Antibody substitutions against the molybdopterin synthase sulfur carrier subunit

The target is the molybdopterin synthase sulfur carrier subunit from leotiomyceta (residues written without a prefix): MNKNSMYYLNHIASALMVVMISAKVPAGHFKILYFASAASYTSKDYDVLPAPLPIAELFRTLEERYAGMESKVLGSCLVTVNLVYVDMPENADESEFVIKDGDEVAIIPPVSSG

The starting Fv (H: for heavy, L: for light, each chain numbered sequentially): VH: QVQLVQSGAEVKKPGESVKVSCKASGYTFTINDIHWVRQAPGQGLEWMGWIIIRIGYTQYNEKFKGRVTITADKSTSTAYMELSSLRSEDTAVYYCARLDGDDDYWGQGTTVTVSS VL: DIQMTQSPSSLSASVGDRVTITCKASQNIDDLLAWYQQKPGKAPKLLISSANTLASGVPSRFSGSGSGTDFTLTISSLQPEDFATYFCQQSYSGPLTFGQGTKVEIK

Computed backbone of the complex, before any changes:
Amino acid sequence: MNKNSMYYLNHIASALMVVMISAKVPAGHFKILYFASAASYTSKDYDVLPAPLPIAELFRTLEERYAGMESKVLGSCLVTVNLVYVDMPENADESEFVIKDGDEVAIIPPVSSG
Amino acid sequence: QVQLVQSGAEVKKPGESVKVSCKASGYTFTINDIHWVRQAPGQGLEWMGWIIIRIGYTQYNEKFKGRVTITADKSTSTAYMELSSLRSEDTAVYYCARLDGDDDYWGQGTTVTVSS
Amino acid sequence: DIQMTQSPSSLSASVGDRVTITCKASQNIDDLLAWYQQKPGKAPKLLISSANTLASGVPSRFSGSGSGTDFTLTISSLQPEDFATYFCQQSYSGPLTFGQGTKVEIK
């Protein structure tokens, strides 16, 4: 992990801690946090989305809400669920991971040079 | 303009089934969920269940003991609620609604009358 | 299931009156409470989400407060179009449940 990765992780940890303190989302939903270019693209810090949601459906769900997001932002993002990094599967049958009611998801695009 | 347009009023006998449609327009159907809520004459609101349109996941109020089935047809942007084994106490106005987010959108309601 | 109990069941008021309606949850629901208005023959309409957040287009005379189990809807100066039935609804735990309603009538 290089200096830029440590800096990025520190900012993410602080933001996720703030979200973990935030009020509970409605039943049947999860919270999704947007950082860096994801926050810029959506013009939001977070959304509240229906659960359950298979992890394989996450990027397509975001693309339907924010046209162009998959190609312009999501292609190089790291994704966490409850502060744990998850791998984004190429197809739905490669993962049994499901985002559950009350989970917190973060979309973490890479920080460019620096 | 977001619209939810429901099928017309129905008169049924006890033991029959009813299937109410809810056609959505003015938004991408798979983005939002559809809830079903009913209201008996002079009574309050009762949540029946919902469907996450994208993945077809449903959750029902256990009060209905498996008599309710909620489905959706993505190709026609239409949600459905079917209530089986009808009883006189199922006489109500049935609403479909988008309840997620800062705004709500409701269908006009479908009156179902169950009488012998 | 979480029971939602509204008080009063009905009230009579005049235009210009301050109206207060309460909603009590059978257990803690944090701030996950919504208020709806319903006029005869019409679908409900959201007024307030998350206990105190006005929905789009809702006049500022409507306000909500409370958290935990005790919640209040206030209409600061009742207008002719506010004569309706009001429902609270919790979204803390499924099934979603509504209060029994409070009918606001012309005195």

All structures and changes in binding described here are computed predictions, not laboratory measurements.

1. Could H:T28I + H:G101E, at two positions with no steady target contact, cost the binder some of its grip? Yes, the predicted grip loosens greatly, so the starting design remains the template, the best design so far on which each variant is built. The variant has no reliable placement on the target. The original contacts do not explain this, and neither substitution can be singled out.

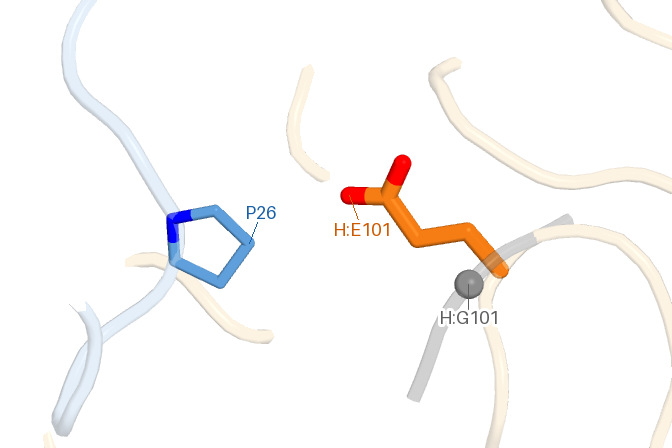
H:G101E is shown near target P26, with the old residue gray, the new one orange and the target blue. These views use one predicted model apiece and draw its polar contacts as dashes; the text follows the consensus of the predictions, so the two can differ.

2. H:I52 rests against target P50 and A51, while L:S91 touches P26 and shares a backbone hydrogen bond with A27. Is the H:I52L + L:S91R variant worse at binding than the template? Yes, it is predicted to be far worse, and it is dropped. Its binding geometry is uncertain. Arginine may be hard to accommodate beside P26, or leucine's different branching may fit poorly near P50.

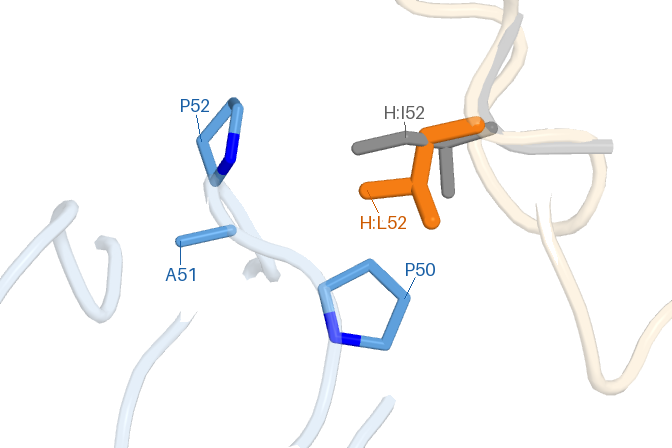
H:I52L is laid onto the template's pose beside target P50, A51 and P52.

3. H:R54 forms salt bridges with target E57 and E64 and hydrogen bonds to T61, although it lies near the like-charged R60. L:Y92 leans on K24, and L:S93 grazes A27. Should we expect H:R54L + L:Y92I + L:S93V to boost binding? No, expect a steep decline, and the template stays. No dependable complex emerges. Leucine cannot replace arginine's polar bonds, which is a plausible cause, though the light-chain substitutions may contribute.

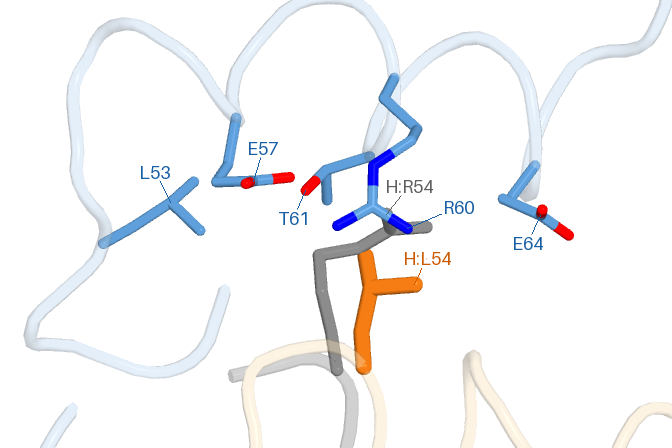
H:R54L appears among target L53, E57, R60, T61 and E64.

4. H:W50 lies against target G28, H29 and P50, H:I52 meets P50 and A51, and L:S93 just reaches A27. Can H:W50Q + H:I52L + L:S93E be regarded as beneficial for engaging the target? No, it is predicted to be highly detrimental and is discarded. The new contacts cannot be assigned with confidence. Losing tryptophan's broad ring probably removes useful packing, but its effect is not separated from the other two.

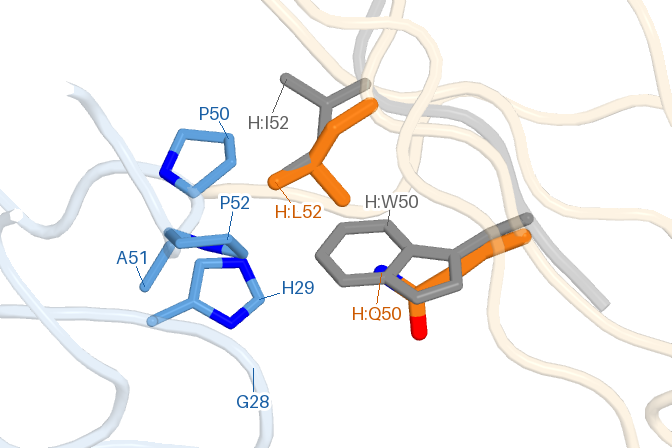
H:I52L and H:W50Q are drawn with target G28, H29, P50, A51 and P52.

5. H:I31 sits against E64 and R65 on a target helix and has a backbone hydrogen bond with R65. Could H:I31E weaken the binder's hold? Yes, the modelled hold is much weaker, and the template is unchanged. The variant finds no convincing position. Glutamate might in principle pair with R65, but it also replaces a nonpolar surface with a negative charge beside E64, where repulsion is likely.

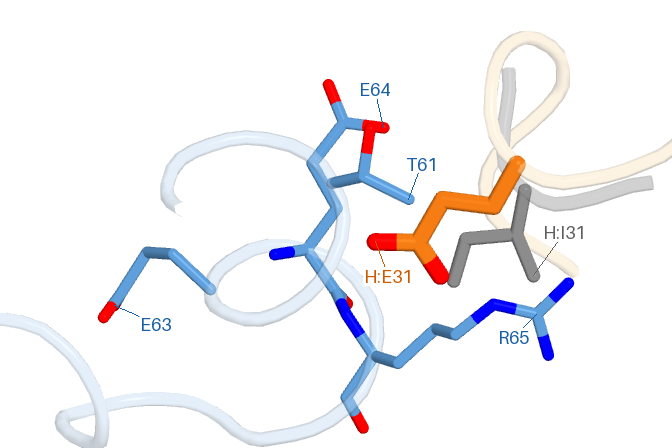
H:I31E is overlaid on the template's pose with target T61, E63, E64 and R65.

6. H:Y57 rests on target P52. Does the H:Y57F variant bind less well than the template? Yes, its computed binding is far poorer, so tyrosine stays. The complex is too uncertain to inspect. Phenylalanine keeps the ring and loses only a hydroxyl with no identified hydrogen bond to the target, so the contacts do not explain the decline.

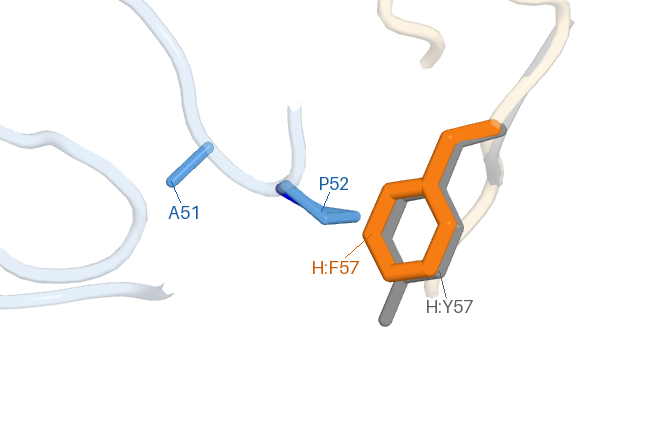
H:Y57F is placed on the template's pose next to target A51 and P52.

7. H:I31 contacts target E64 and R65, and H:R54 bonds with E57, T61 and E64 on the same helix. Should we expect stronger binding from H:I31N + H:R54Y? No, expect a large drop, and neither substitution is kept. There is no trustworthy bound arrangement. Tyrosine cannot form salt bridges and asparagine offers less nonpolar surface than isoleucine, so the pair may weaken two attachments to the helix at once.

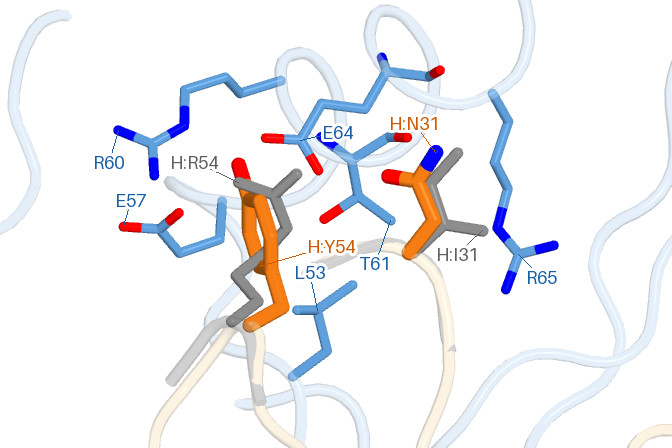
H:R54Y and H:I31N are laid onto the template's pose with target L53, E57, R60, T61, E64 and R65.

8. H:F29 has no lasting contact with the target, whereas H:R54 bridges E57 and E64. Can H:F29K + H:R54K be considered helpful for binding? No, the pair is predicted to be very harmful and is set aside. The variant's placement is unresolved. Lysine keeps the positive charge but lacks arginine's flat group of hydrogen-bond donors. Alternatively, replacing H:F29, a residue that commonly supports the first heavy-chain loop from within, may distort that loop.

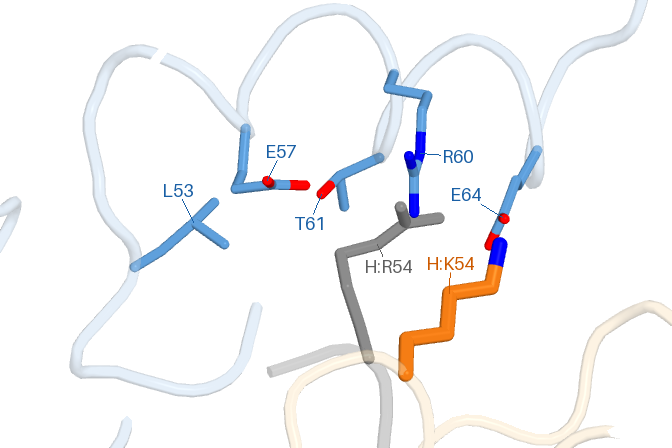
H:R54K is superimposed on the template's pose among target L53, E57, R60, T61 and E64.

9. With H:I31 nestled against target E64 and R65, could H:I31L cost the binder some grip? Yes, the predicted grip loosens sharply, and the template keeps isoleucine. No clear binding mode is obtained. Leucine has the same size and nonpolar character, so the contacts offer no evident explanation. Side-chain shape may matter in this particular template.

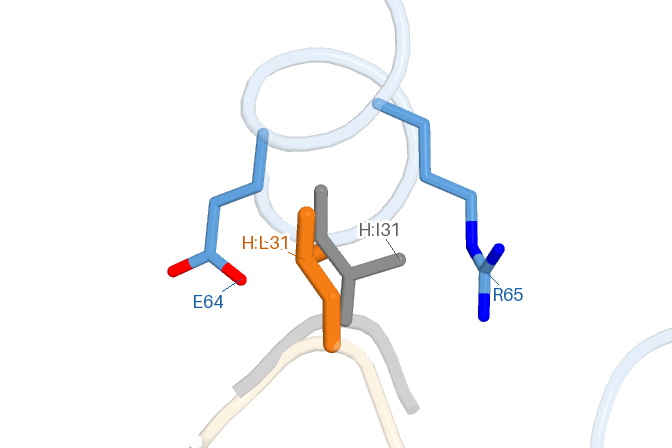
H:I31L is shown beside target E64 and R65.

10. H:T30 hydrogen bonds to target E64, and L:D31 makes no consistent target contact. Is the H:T30S + L:D31N variant a poorer binder than the template? Yes, it is modelled as much poorer and is not carried forward. Its position on the target is in doubt. Serine retains a hydroxyl that could make the same bond, so the cause is not apparent from the contacts.

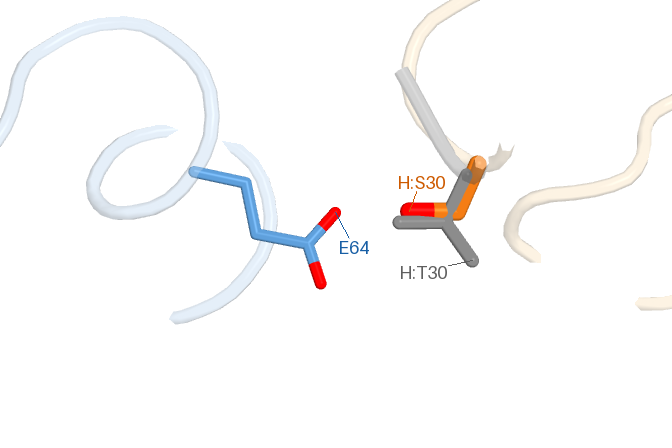
H:T30S is overlaid on the template's pose near target E64.

11. H:D33 only brushes target H29 and P50. Should we expect H:D33L to boost binding? Yes, a boost is predicted, and this variant becomes the template. H:L33 now presses against P50, while H:W50 gains contact with A27 and gives up H29 and P50. Proline's nonpolar ring probably suits leucine better than aspartate, whose charge is costly to withdraw from water.

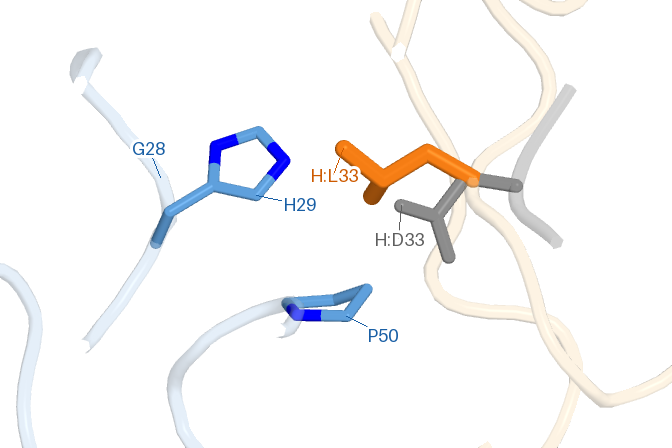
H:D33L is drawn with target G28, H29 and P50.

12. In this template, H:I31 touches target E64 and R65, H:I52 lies along P50, A51 and P52, and H:G101 has no steady partner. Can H:I31L + H:I52N + H:G101E be regarded as beneficial? Yes, predicted binding improves, and all three substitutions enter the template. H:N52 hydrogen bonds to the backbone of A51 and P52, H:L31 rests on R65, and H:E101 skims Y46 and V48. H:L33 also gains H29, while H:R54 stops pressing against R60. The backbone bonds are an attractive explanation, though no variant isolates them. H:I31L and H:G101E both appeared in unfavorable variants earlier, which suggests that their surroundings matter.

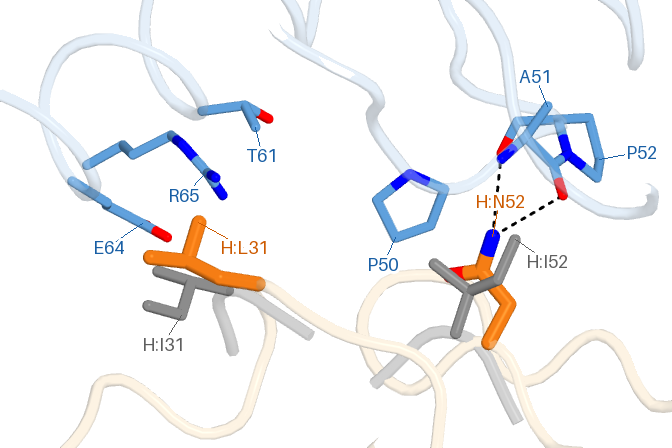
H:I52N and H:I31L appear with target P50, A51, P52, T61, E64 and R65.

13. H:T28 makes only glancing contact with target E64, as H:N32 does with P50. Could H:T28I + H:N32Y loosen the binder's grip? No, the computed grip tightens, and the pair joins the template. H:I28 settles against E64, while H:Y32 only grazes P50 and R65. Isoleucine may cover the hydrocarbon part of the glutamate side chain, and tyrosine may help shape the loop, but their shares of the gain are unknown.

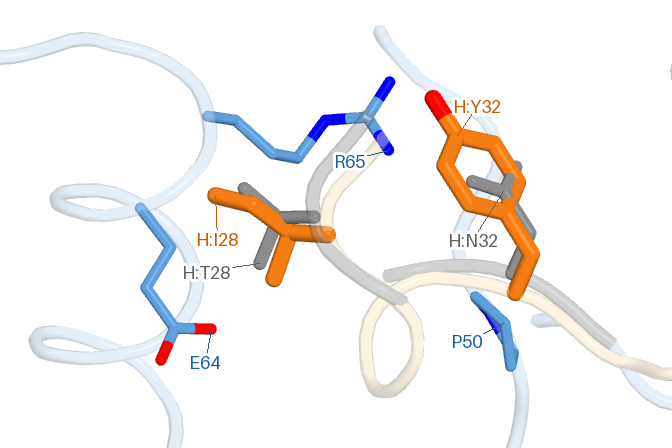
H:T28I and H:N32Y are shown with target P50, E64 and R65.

14. H:D102, in the third heavy-chain loop, has no persistent target contact. Is the H:D102E variant worse at binding than the template? No, it is predicted to be roughly equivalent, and the template stands. Glutamate finds no regular partner either. Lengthening a side chain outside the interface while keeping its charge probably changes little for the target.

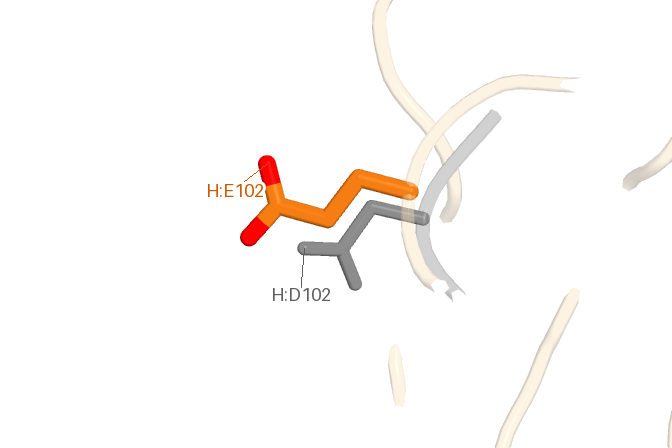
H:D102E is shown with no target residue close enough to draw.

15. H:L33 lies against target H29 and P50, and L:S91 meets P26 and bonds to A27 backbone to backbone. Should we expect H:L33G + L:S91M to improve binding? No, expect a large decline, so the template is retained. H:G33 scarcely reaches P50 and H:W50 loses A27, although H:T30 gains a hydrogen bond to E64. L:M91 preserves both of serine's contacts. The missing leucine packing is therefore the likelier cause, though methionine is not tested alone.

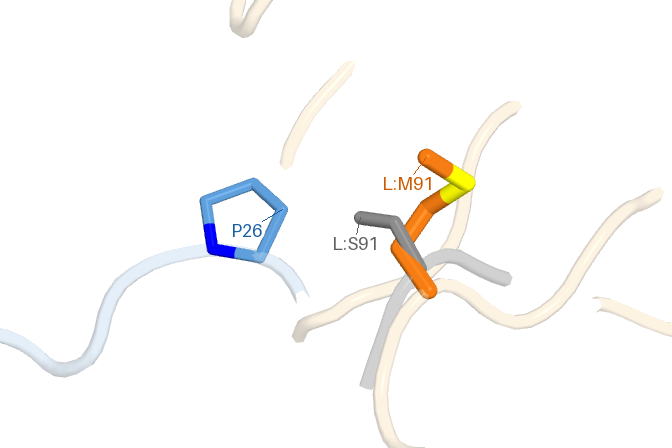
L:S91M is drawn beside target P26.

16. H:Y57 still rests on target P52. Can H:Y57F be regarded as beneficial in the present template? No, it is predicted to be inconsequential, and tyrosine is kept. H:F57 covers P52 as well, suggesting that the ring is enough here. The same substitution fares very badly in variant 6, so the intervening substitutions may have made the modelled interface more tolerant.

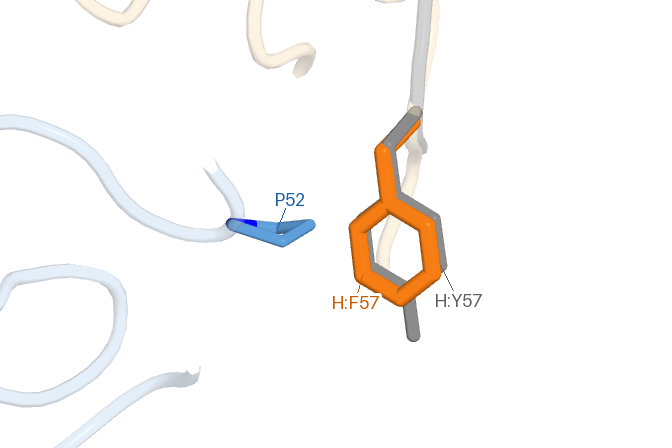
H:Y57F is shown next to target P52.

17. H:I28 contacts target E64, H:I55 touches P52 and P54, and L:L32 spans K24, V25 and P26. Could H:I28V + H:I55L + L:L32T cost the binder some of its hold? Yes, the predicted hold weakens, and the variant is not adopted. H:V28 hardly reaches E64, and L:T32 keeps only K24. H:L55 retains both prolines, but H:N52 loses its bond to the P52 backbone. Reduced packing by the two smaller side chains and the lost bond could each contribute.

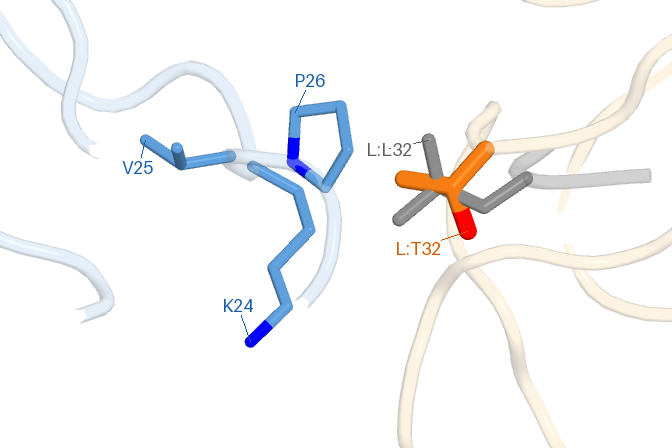
L:L32T appears with target K24, V25 and P26.

The best design overall is variant 13, which carries H:T28I + H:I31L + H:N32Y + H:D33L + H:I52N + H:G101E and is predicted to bind far better than the start, with a confidently modelled interface.

Its sequence is: VH: QVQLVQSGAEVKKPGESVKVSCKASGYIFTLYLIHWVRQAPGQGLEWMGWINIRIGYTQYNEKFKGRVTITADKSTSTAYMELSSLRSEDTAVYYCARLDEDDDYWGQGTTVTVSS VL: DIQMTQSPSSLSASVGDRVTITCKASQNIDDLLAWYQQKPGKAPKLLISSANTLASGVPSRFSGSGSGTDFTLTISSLQPEDFATYFCQQSYSGPLTFGQGTKVEIK

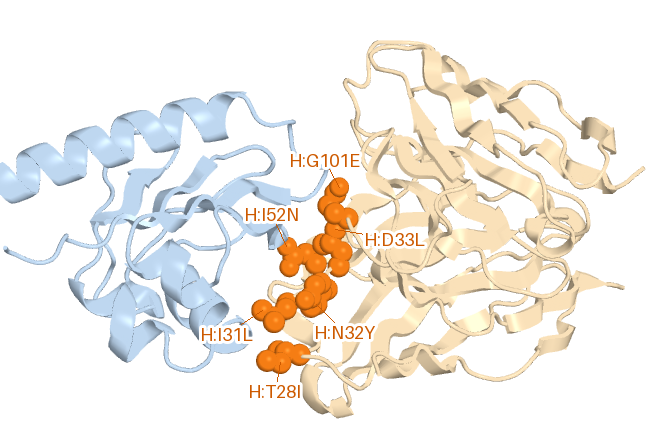
The whole final complex shows the target in pale blue, the binder in pale orange and the side chains that differ from the start as orange spheres.

The predictions favor nonpolar coverage of the target's prolines, supported by a few well-placed polar bonds. Along target P50 to P54, that means leucine at position H:33 against P50 and nearby H29, the only gain traced to a single substitution. It also means an aliphatic residue such as H:I55 over P52 and P54, an aromatic ring at H:57 on P52, and the amide of H:N52 bonding to the backbone of A51 and P52.

On the target helix, the favored design pairs H:R54 with E57, T61 and E64, and sets H:I28 against E64 and H:L31 against E64 and R65. On the target loop from K24 to G28, it uses L:L32 across K24 to P26, the large ring of H:W50 on A27 and G28, and L:S91 beside P26 with a backbone bond to A27.

The predictions argue against acidic residues at H:31 and H:33. They also discourage replacing H:R54 or H:W50 and shrinking the side chains at H:28, H:33 or L:32, although that evidence comes from combined substitutions. Even a conservative substitution can fare very differently between templates, so each is best judged in the design that will carry it.